Student: Our target is the DNA repair protein RadC from Oscillospiraceae, possibly just one domain of it, and the binder is a three-helix miniprotein of 83 residues.
Target sequence: MQHDGHRKRMKERFKNDGGFDYFAPHEILEVLLYATNARGDTNPIAHDLIKEFGNVANVFEASPEELKKIDGIGESSAFLLSIVPHLSRAYQQAKWDRNIVLGNTELAGQYAINLFIGKQCEEFRIICLDSNRRVFYQGKVLSGTINEVPAYPRLIVEEVLKRKAQYVIFTHNHPGGSSRPSEGDVQATEQLIQALDAIGVNVVDHIIVAGNQYYSMADTGVM
Starting binder sequence: SLEERLKELEEKFEAQVKEFFKKLKAEAEAAGSDDDDDLDKVAKGFLEFMKTEEGREYVDDFFESQFDLADEYEEVEEELAAQ

Predicted structure:
């Protein structure tokens, strides 16, 4: 019987530790790359990734094109690394009770933060609630800012009506910026509130997300 | 030859990776997600697949096979370097 190789020792370490709690950031990347890299030591690749991108979170948030610039990262490795934020969002959604009730601003704010994990571009999303404030739909309506195209408010109203929502929370992100609303955000929100109120739809809040922070327009009196 | 064996191992390893991601994409489509991001669809499909015994066995078998291939690759590579 030949002795264990480095990959088998790392696998045993993961099992014995009960996960990655005692792994250095580059060791996490090293183990992930075992799935897609047959040859060579993945340790130098993991170190190169950390050197180029600064930390593990930045590695997972990098584009596949940027990742492939690292020697040893091909199409499969770039796909594997880039899916991590998508798995994180899916996992967070799966952890929420299927009967999630957004009965206060803190719950709605945390829910909204989770929708935008790893998102690098502005998106506008709606969260549709039933009469008990239980979420029954959430989804992206448009990319970019709400007031960028004159037709965007109409698209938002159309999506709310398509989902048959009587209660809705608006949410969007400011990647790399402040969670505070722009003047355009405020004006567009006021117009949407008026339009939807006229047809019996209550806009409960508009929540703006930046990183791990949120801004509630309802709580701050902006809406 | 040892060089031919290395090539065979690398090709098999890469083929298994391609089949794995093909399977994940197929499971994502079967799950019927309404997400507009292809990677979000794959991520959700993967998590749903992992809830099943079939899915957990498939993923476990994939990783065990990949580790075995990589270990054999390392052994052959070391033998080649010793020549």
């Amino acid at each position: 019987m030949q002795h264990d190789g480095h990959r088998k020792r790392m696998k045993e370490r993961f099992k014995n530790d009960g996960g990655f709690d005692y792994f250095a950031p580059h060791e996490i990347l090293e183990v992930l790359l075992y799935a897609t890299n047959a040859r060579g030591d993945t340790n130098p690749i993991a170190h190169d990734l950390i050197k180029e991108f600064g930390n593990v979170a930045n590695v997972f948030e990098a584009s596949p094109e940027e990742l492939k610039k690292i020697d040893g990262i091909g199409e499969s490795s770039a796909f594997l690394l880039s899916i991590v934020p998508h798995l994180s969002r899916a996992y967070q959604q799966a952890k929420w009770d299927r009967n999630i009730v957004l009965g206060n601003t803190e719950l709605a704010g945390q829910y909204a933060i989770n929708l935008f994990i790893g998102k690098q571009c502005e998106e506008f999303r709606i969260i549709c609630l039933d009469s008990n404030r239980r979420v029954f739909y959430q989804g992206k309506v448009l990319s970019g800012t709400i007031n960028e195209v004159p037709a965007y408010p109409r698209l938002i109203v159309e999506e709310v009506l398509k989902r048959k929502a009587q209660y809705v929370i608006f949410t969007h992100n400011h990647p790399g910026g402040s969670s505070r609303p722009s003047e355009g955000d405020v004006q567009a929100t006021e117009q949407l509130i008026q339009a939807l109120d006229a047809i019996g739809v209550n806009v409960v809040d508009h929540i703006i997300v930046a990183g791990n922070q949120y801004y509630s327009m309802a709580d701050t009196g902006v809406m | 030859s040892l060089e031919e064996r290395l090539k065979e191992l690398e090709e098999k390893f890469e083929a298994q990776v391609k089949e794995f991601f093909k399977k994940l994409k197929a499971e994502a489509e079967a799950a019927g997600s309404d997400d507009d991001d292809d990677l979000d669809k794959v991520a959700k499909g993967f998590l749903e697949f992992m809830k099943t015994e079939e899915g957990r066995e498939y993923v476990d078998d994939f990783f065990e096979s990949q580790f075995d291939l990589a270990d054999e690759y390392e052994e052959v590579e070391e033998e080649l370097a010793a020549q």

Tutor: Keep in mind that every structure and binding effect we discuss is computed, not measured: plausible, but only a prediction.

Student: Then take binder position 39, on helix 2. Suppose someone swapped in L39→H. Would that be an upgrade for binding?

Tutor: Yes, a predicted upgrade. The binder's L39 packs against the target's F79 and H86. H39 keeps both contacts and adds S82 and I83, with an H-bond to S82. A likely reason is that histidine is aromatic yet polar, so it can suit a patch that mixes greasy and polar residues. Elsewhere, binder D36 loses its salt bridge with target K140, while E14 gains an H-bond to S76. L39→H is carried forward.

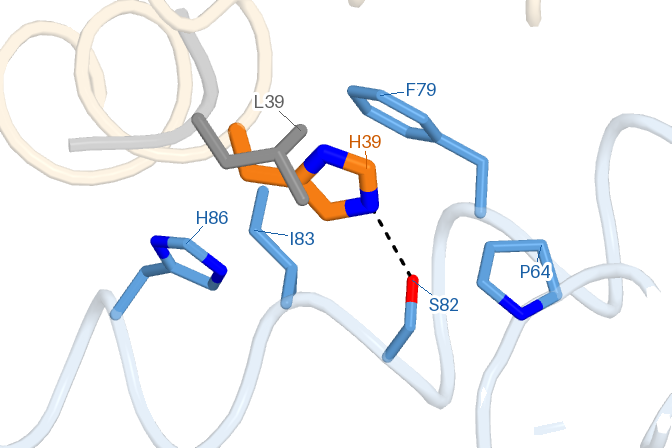
Close-up of L39→H near target residues P64, F79, S82, I83 and H86, with the old side chain in gray, the new one in orange and the target's residues in blue. Here and below, any dashes link polar atoms that lie close in one sampled model; the text goes by what most predictions agree on, which may be fewer bonds.

Student: On helix 1, I'm curious whether F13→W leaves the target bound more firmly than the working design does.

Tutor: No, far less firmly, by the prediction. In the working design, F13 lies against A35, T36, N37 and A38 of the target. With W13, the model no longer settles on a trustworthy placement of the binder, so there are no new contacts to interpret. Tryptophan is bulkier than phenylalanine, and the extra size may not fit here. F13 stays.

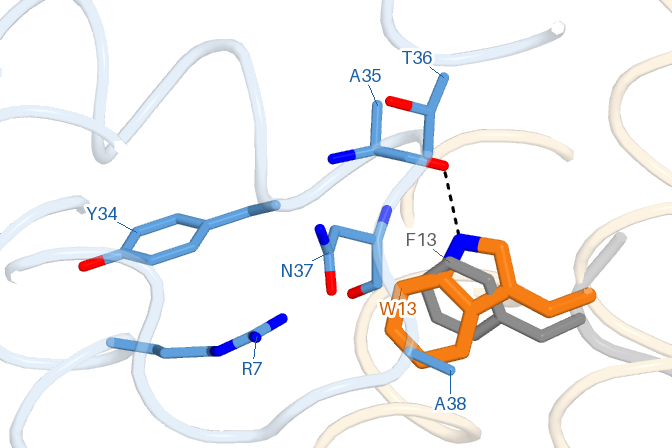
Close-up of F13→W near target residues R7, Y34, A35, T36, N37 and A38.

Student: Further along helix 1, does F21→K cost us anything in binding to the target?

Tutor: Yes, a large loss is predicted. F21 packs on F79 and L80 of the target; K21 still touches F79 but loses L80. The likely problem is a charged side chain replacing an aromatic one against greasy neighbors. The working design keeps F21.

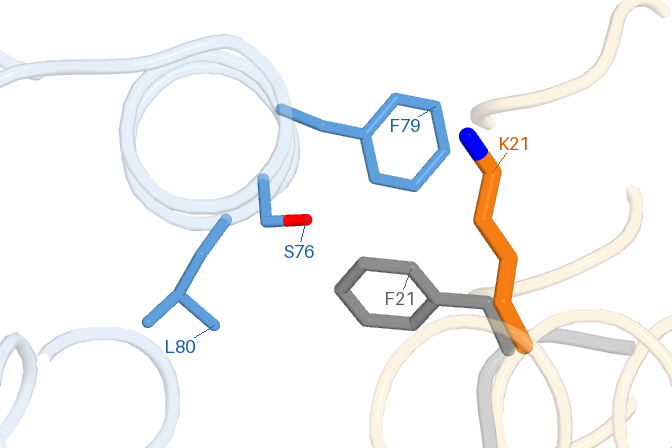
Close-up of F21→K near target residues S76, F79 and L80.

Student: Now a triple mutant on helix 2: H39→N + K44→N + L47→F. Could you give me your verdict: a help, a hindrance, or neither?

Tutor: A serious hindrance, as modelled. Beforehand, H39 contacts F79, S82, I83 and H86, L47 packs on A90, and K44 only grazes A90 and Q93. The mutant gives no reliable docked arrangement, so none of the three new side chains has contacts we can read. Asparagine lacks histidine's aromatic ring, which may matter at 39, but the mutations came together and the blame can't be divided. None is kept.

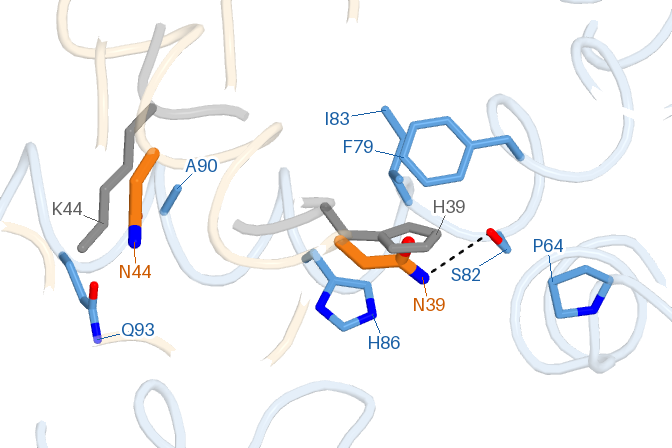
Close-up of H39→N and K44→N near target residues P64, F79, S82, I83, H86, A90 and Q93.

Student: Over to helix 3. Would swapping in A70→G be an upgrade?

Tutor: Yes, an upgrade is predicted. A70 packs on the target's R7, whereas G70 has only slight contact with R7 and A38. The gains come from its neighbor: binder D71 now reaches G5 and R7 and H-bonds to the backbone of R7. Perhaps the smaller residue leaves room for D71, whose negative charge suits an arginine. G70 joins H39 in the working design.

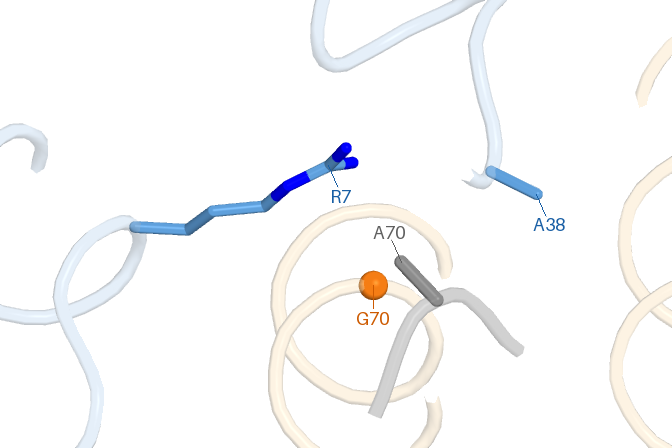
Close-up of A70→G near target residues R7 and A38.

Student: Next, A43→W + E64→N + Y73→V, one mutation on helix 2 and two on helix 3. Is the target held more firmly than by the working design?

Tutor: Less firmly, according to the prediction. W43 keeps A43's contacts with I83, H86 and L87 and adds F79. N64 H-bonds to K11, which E64 hardly touched, and V73 still packs on R39. E10 and E77 also gain contacts with R39, and D40 packs on R89. But H39 loses F79 and S82, including its H-bond to S82. The large tryptophan may be displacing H39, though the trio can't tell us which mutation does the harm. All three are dropped.

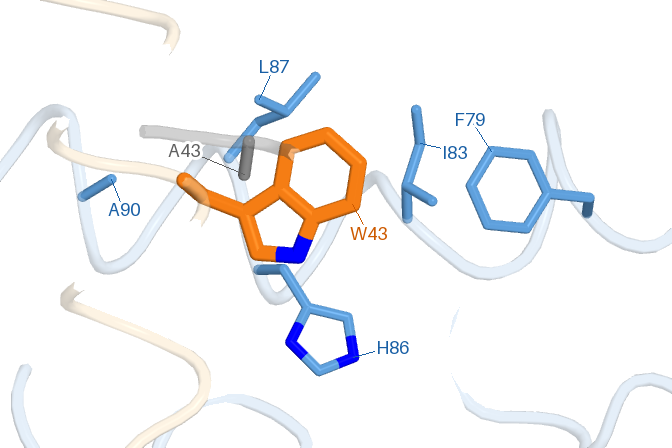
Close-up of A43→W near target residues F79, I83, H86, L87 and A90.

Student: Does F21→Y + E64→D + Q66→I cost us any binding?

Tutor: Yes, some binding is expected to be lost. F21 in the working design touches T36, S76 and F79; Y21 keeps only F79. Q66 H-bonds to the backbone of A35, while I66 merely packs on that residue, as a side chain with no H-bonding group would. On the plus side, D64 forms a salt bridge with K11 and L47 gains L87. Those gains don't rescue the mutant, and the separate effects remain unknown. The working design is unchanged.

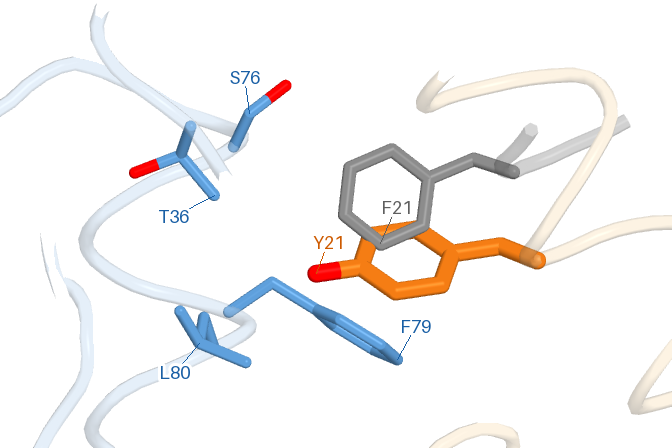
Close-up of F21→Y near target residues T36, S76, F79 and L80.

Student: What's your verdict on F21→D by itself: help, hindrance, or neither?

Tutor: A hindrance, the model suggests. F21's contacts with T36, S76 and F79 all go, and D21 has no lasting contact with the target. A short, negatively charged side chain is probably a poor partner for F79. F21 remains in place.

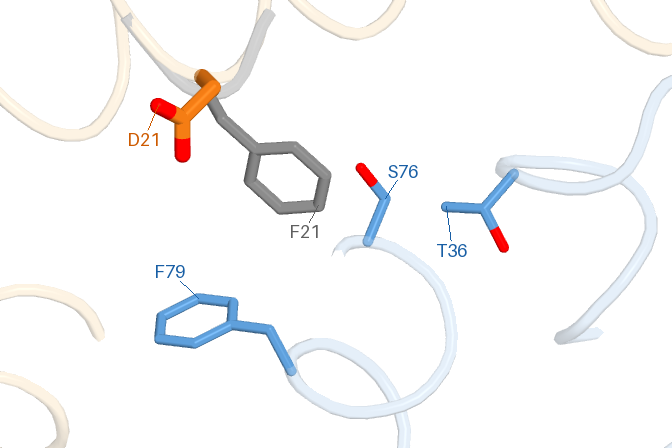
Close-up of F21→D near target residues T36, S76 and F79.

Student: Suppose Y73→F is swapped in on helix 3. An upgrade?

Tutor: No, more of a wash in the predictions. Both Y73 and F73 pack on the target's R39, and E10 picks up packing on R39 too. The two side chains differ by one hydroxyl, which seems to contribute little here. Y73 is retained.

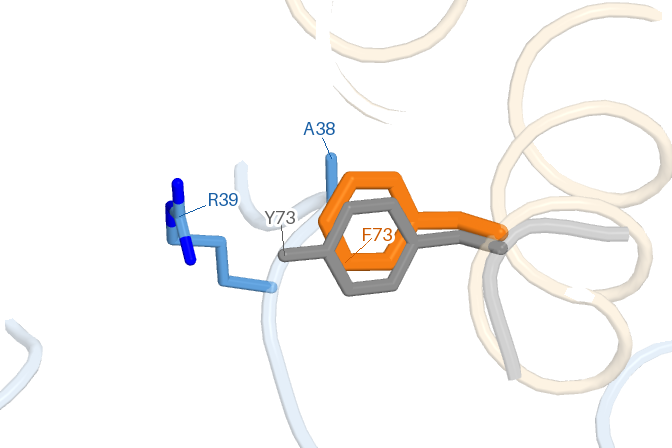
Close-up of Y73→F near target residues A38 and R39.

Student: And K44→Y on helix 2: does it bind more firmly than the working design?

Tutor: Just as firmly, by the computed ranking. K44 has only a glancing contact with A90, and Y44 has no steady one. L47 gains packing on L87, without a clear overall benefit. Since position 44 does so little at the interface, its indifference isn't surprising. K44 stays.

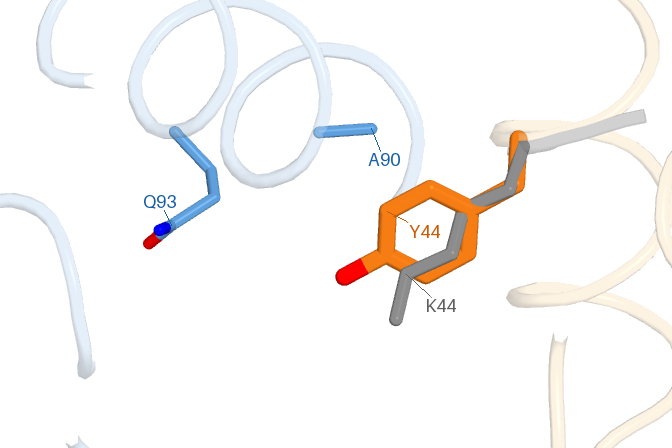
Close-up of K44→Y near target residues A90 and Q93.

Student: Here's another triple, two mutations on helix 1 and one on helix 2: F13→V + V17→A + L47→I. Does it cost us anything?

Tutor: No, it is predicted to gain binding. V13 keeps T36, N37 and A38 but gives up A35. A17 makes only light contact with A35, T36 and S76, where V17 packed on T36. I47 holds the same neighbors as L47, A90 and Y91. The contacts don't show an obvious source of the gain; smaller side chains on helix 1 may simply fit better. The credit belongs to the set, and all three enter the working design.

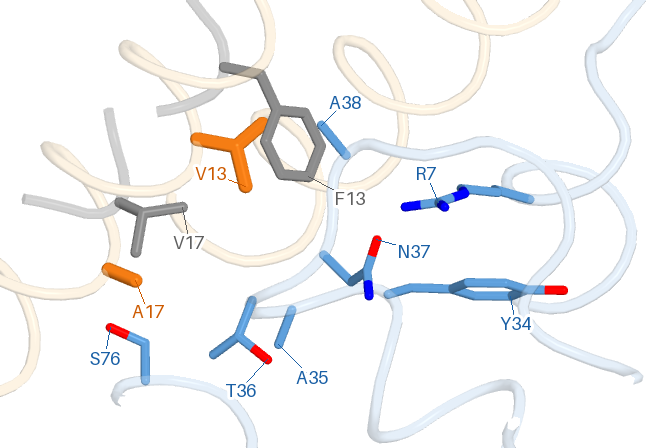
Close-up of F13→V and V17→A near target residues R7, Y34, A35, T36, N37, A38 and S76.

Student: Now D35→E + D38→E + D40→S, running from the loop into helix 2. Help, hindrance, or neither?

Tutor: Neither, as far as the model can tell. E35 comes just within reach of R89 and Q93, where D35 had no steady contact. E38 packs on F79 as D38 did. D40 has an H-bond to H86 and a salt bridge with R89; S40 H-bonds to both instead. Keeping those polar links may be why little changes. The three aspartates stay.

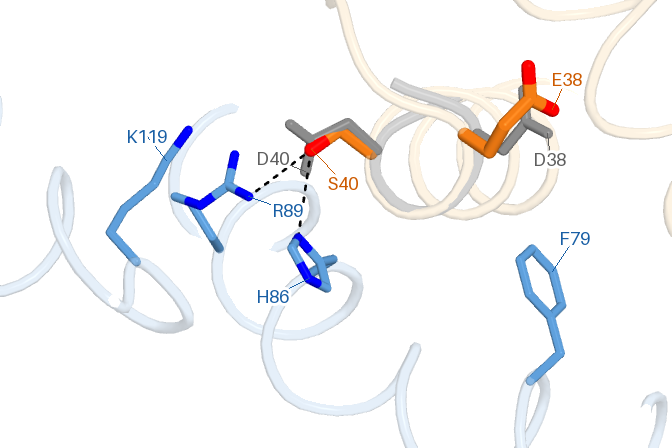
Close-up of D40→S and D38→E near target residues F79, H86, R89 and K119.

Student: Would E57→Q, on helix 3, be an upgrade?

Tutor: No, roughly even in the prediction. Neither E57 nor Q57 has a steady contact with the target, so a small effect makes sense. Elsewhere, A17 packs on T36 while E10 loses its salt bridge with R39, with no clear net effect. E57 is kept.

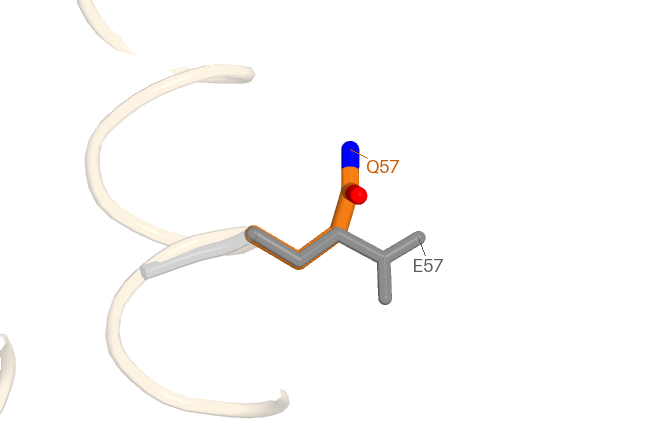
Close-up of E57→Q, with no target residue near enough to be drawn.

Student: What about D40→S alone? Does it leave the target bound more firmly?

Tutor: Just as firmly, the prediction says. S40 keeps the H-bond to H86 but, being uncharged, loses the salt bridge with R89. D71 also loses an H-bond to the backbone of H6. Evidently the D40 salt bridge isn't something this predicted interface depends on. D40 stays even so.

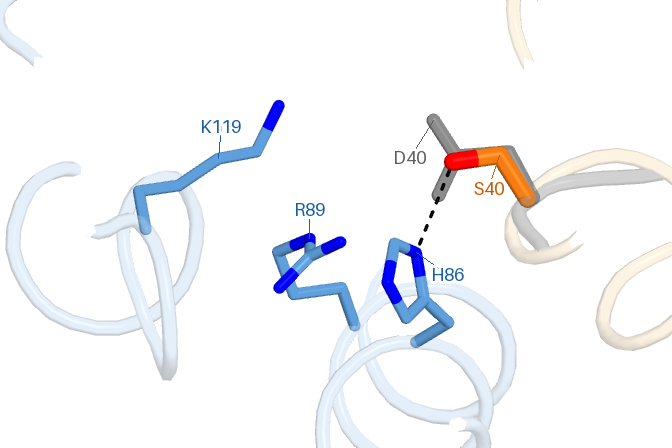
Close-up of D40→S near target residues H86, R89 and K119.

Student: Back to helix 1: does F21→R cost us anything?

Tutor: Yes, a great deal of predicted binding. F21 now packs on S76, F79 and L80. With R21, the model can't dock the binder with confidence, so its contacts can't be read. As with lysine, a positive charge among greasy residues is the likely trouble. F21 holds its place.

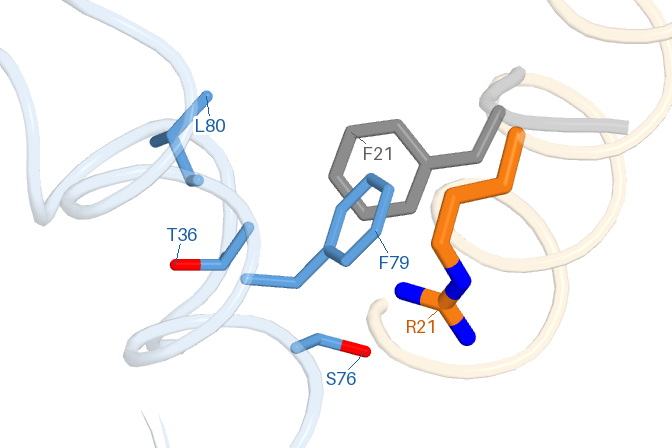
Close-up of F21→R, the mutant laid onto the earlier design's pose, near target residues T36, S76, F79 and L80.

Student: Your verdict on F46→A, on helix 2?

Tutor: Neither help nor hindrance, by the model. F46 packs on L87, and A46 just grazes it. E10's salt bridge with R39 is lost as well. I'd expect losing a large aromatic side chain to hurt, and the contacts don't explain why it doesn't. Perhaps F46 adds little to begin with. It remains in the working design.

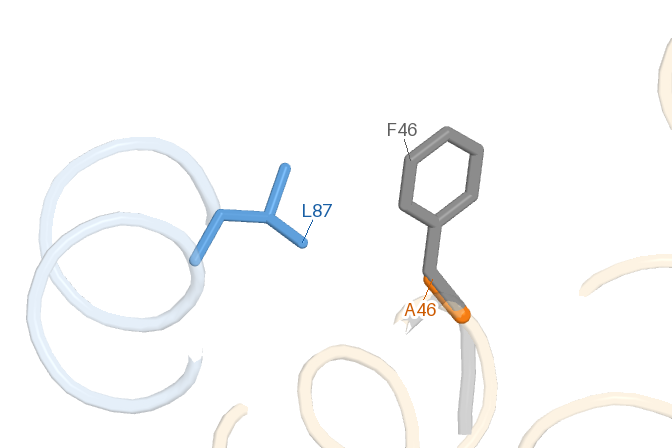
Close-up of F46→A near target residue L87.

Student: Suppose K44→Q were swapped in. Better?

Tutor: No, another expected draw. K44 lightly touches A90 and Q93; Q44 lightly touches A90 alone. F21 adds packing on T36, to no clear advantage. Losing the lysine's charge seems not to matter at this sparse spot. K44 stays.

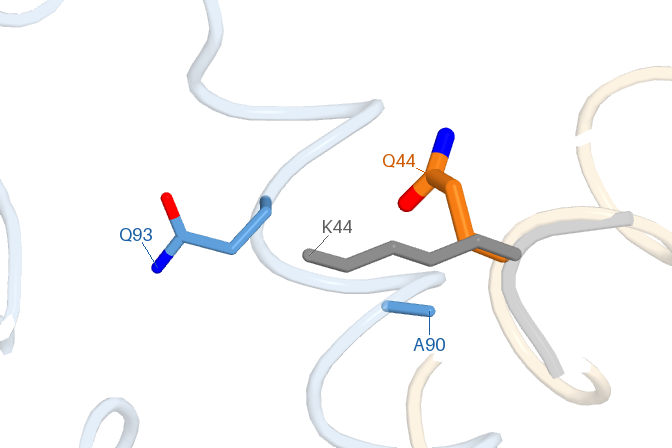
Close-up of K44→Q near target residues A90 and Q93.

Student: And Q66→L on helix 3: does the binder hold more firmly than the working design?

Tutor: No, far less firmly, as predicted. Q66 both packs on A35 and H-bonds to its backbone; L66 only packs, because leucine's side chain can't H-bond. Other contacts go too: F21 with L80, E64's salt bridge with K11, and F67 with R7. The lost H-bond is the most direct explanation. Q66 stays.

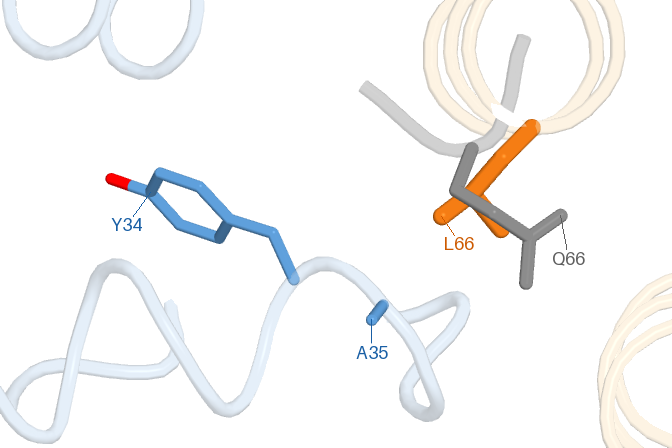
Close-up of Q66→L near target residues Y34 and A35.

Student: So which design comes out best overall?

Tutor: The working design as it now stands: the starting binder plus L39→H, A70→G, F13→V, V17→A and L47→I. It is predicted to bind far better than the start.
Final binder sequence: SLEERLKELEEKVEAQAKEFFKKLKAEAEAAGSDDDDDHDKVAKGFIEFMKTEEGREYVDDFFESQFDLGDEYEEVEEELAAQ

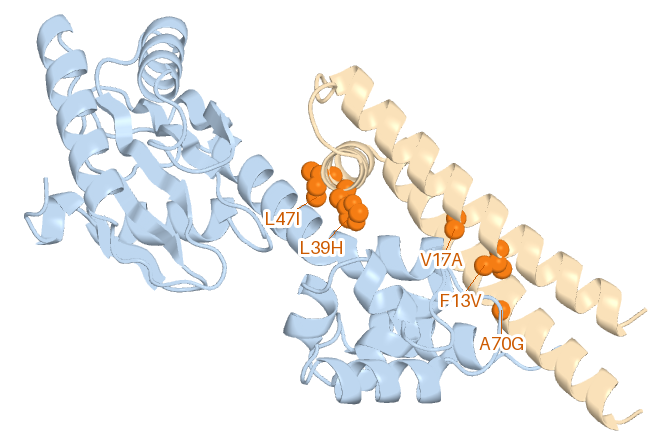
The whole final complex, with the target in pale blue, the binder in pale orange and the side chains that differ from the start as orange spheres.

Student: What, then, does this target want from a binder?

Tutor: The predictions favor a few well-matched positions. On helix 1, keep phenylalanine at 21, against S76, F79 and L80: lysine, arginine and aspartate each do worse alone, and tyrosine appears only in a losing triple. At 13, near T36, N37 and A38, avoid tryptophan; valine looks suitable, but it arrived with V17→A and L47→I, so its own share is unknown.

On helix 2, histidine at 39 suits the mixed patch of F79, S82, I83 and H86. Be wary of asparagine there and of tryptophan at 43, though both were tested only in combinations.

On helix 3, position 66 wants a side chain that can H-bond to the backbone of A35, so avoid leucine, and probably isoleucine. Glycine at 70 is favored, alongside an acidic D71 that reaches G5 and R7.

Acidic residues generally have partners in R7, K11, R39 and R89, but don't lean on any single salt bridge: D40 can lose its own at no predicted cost. Positions 40, 44, 46, 57 and 73 each tolerate at least one change, so they are the freer places to vary.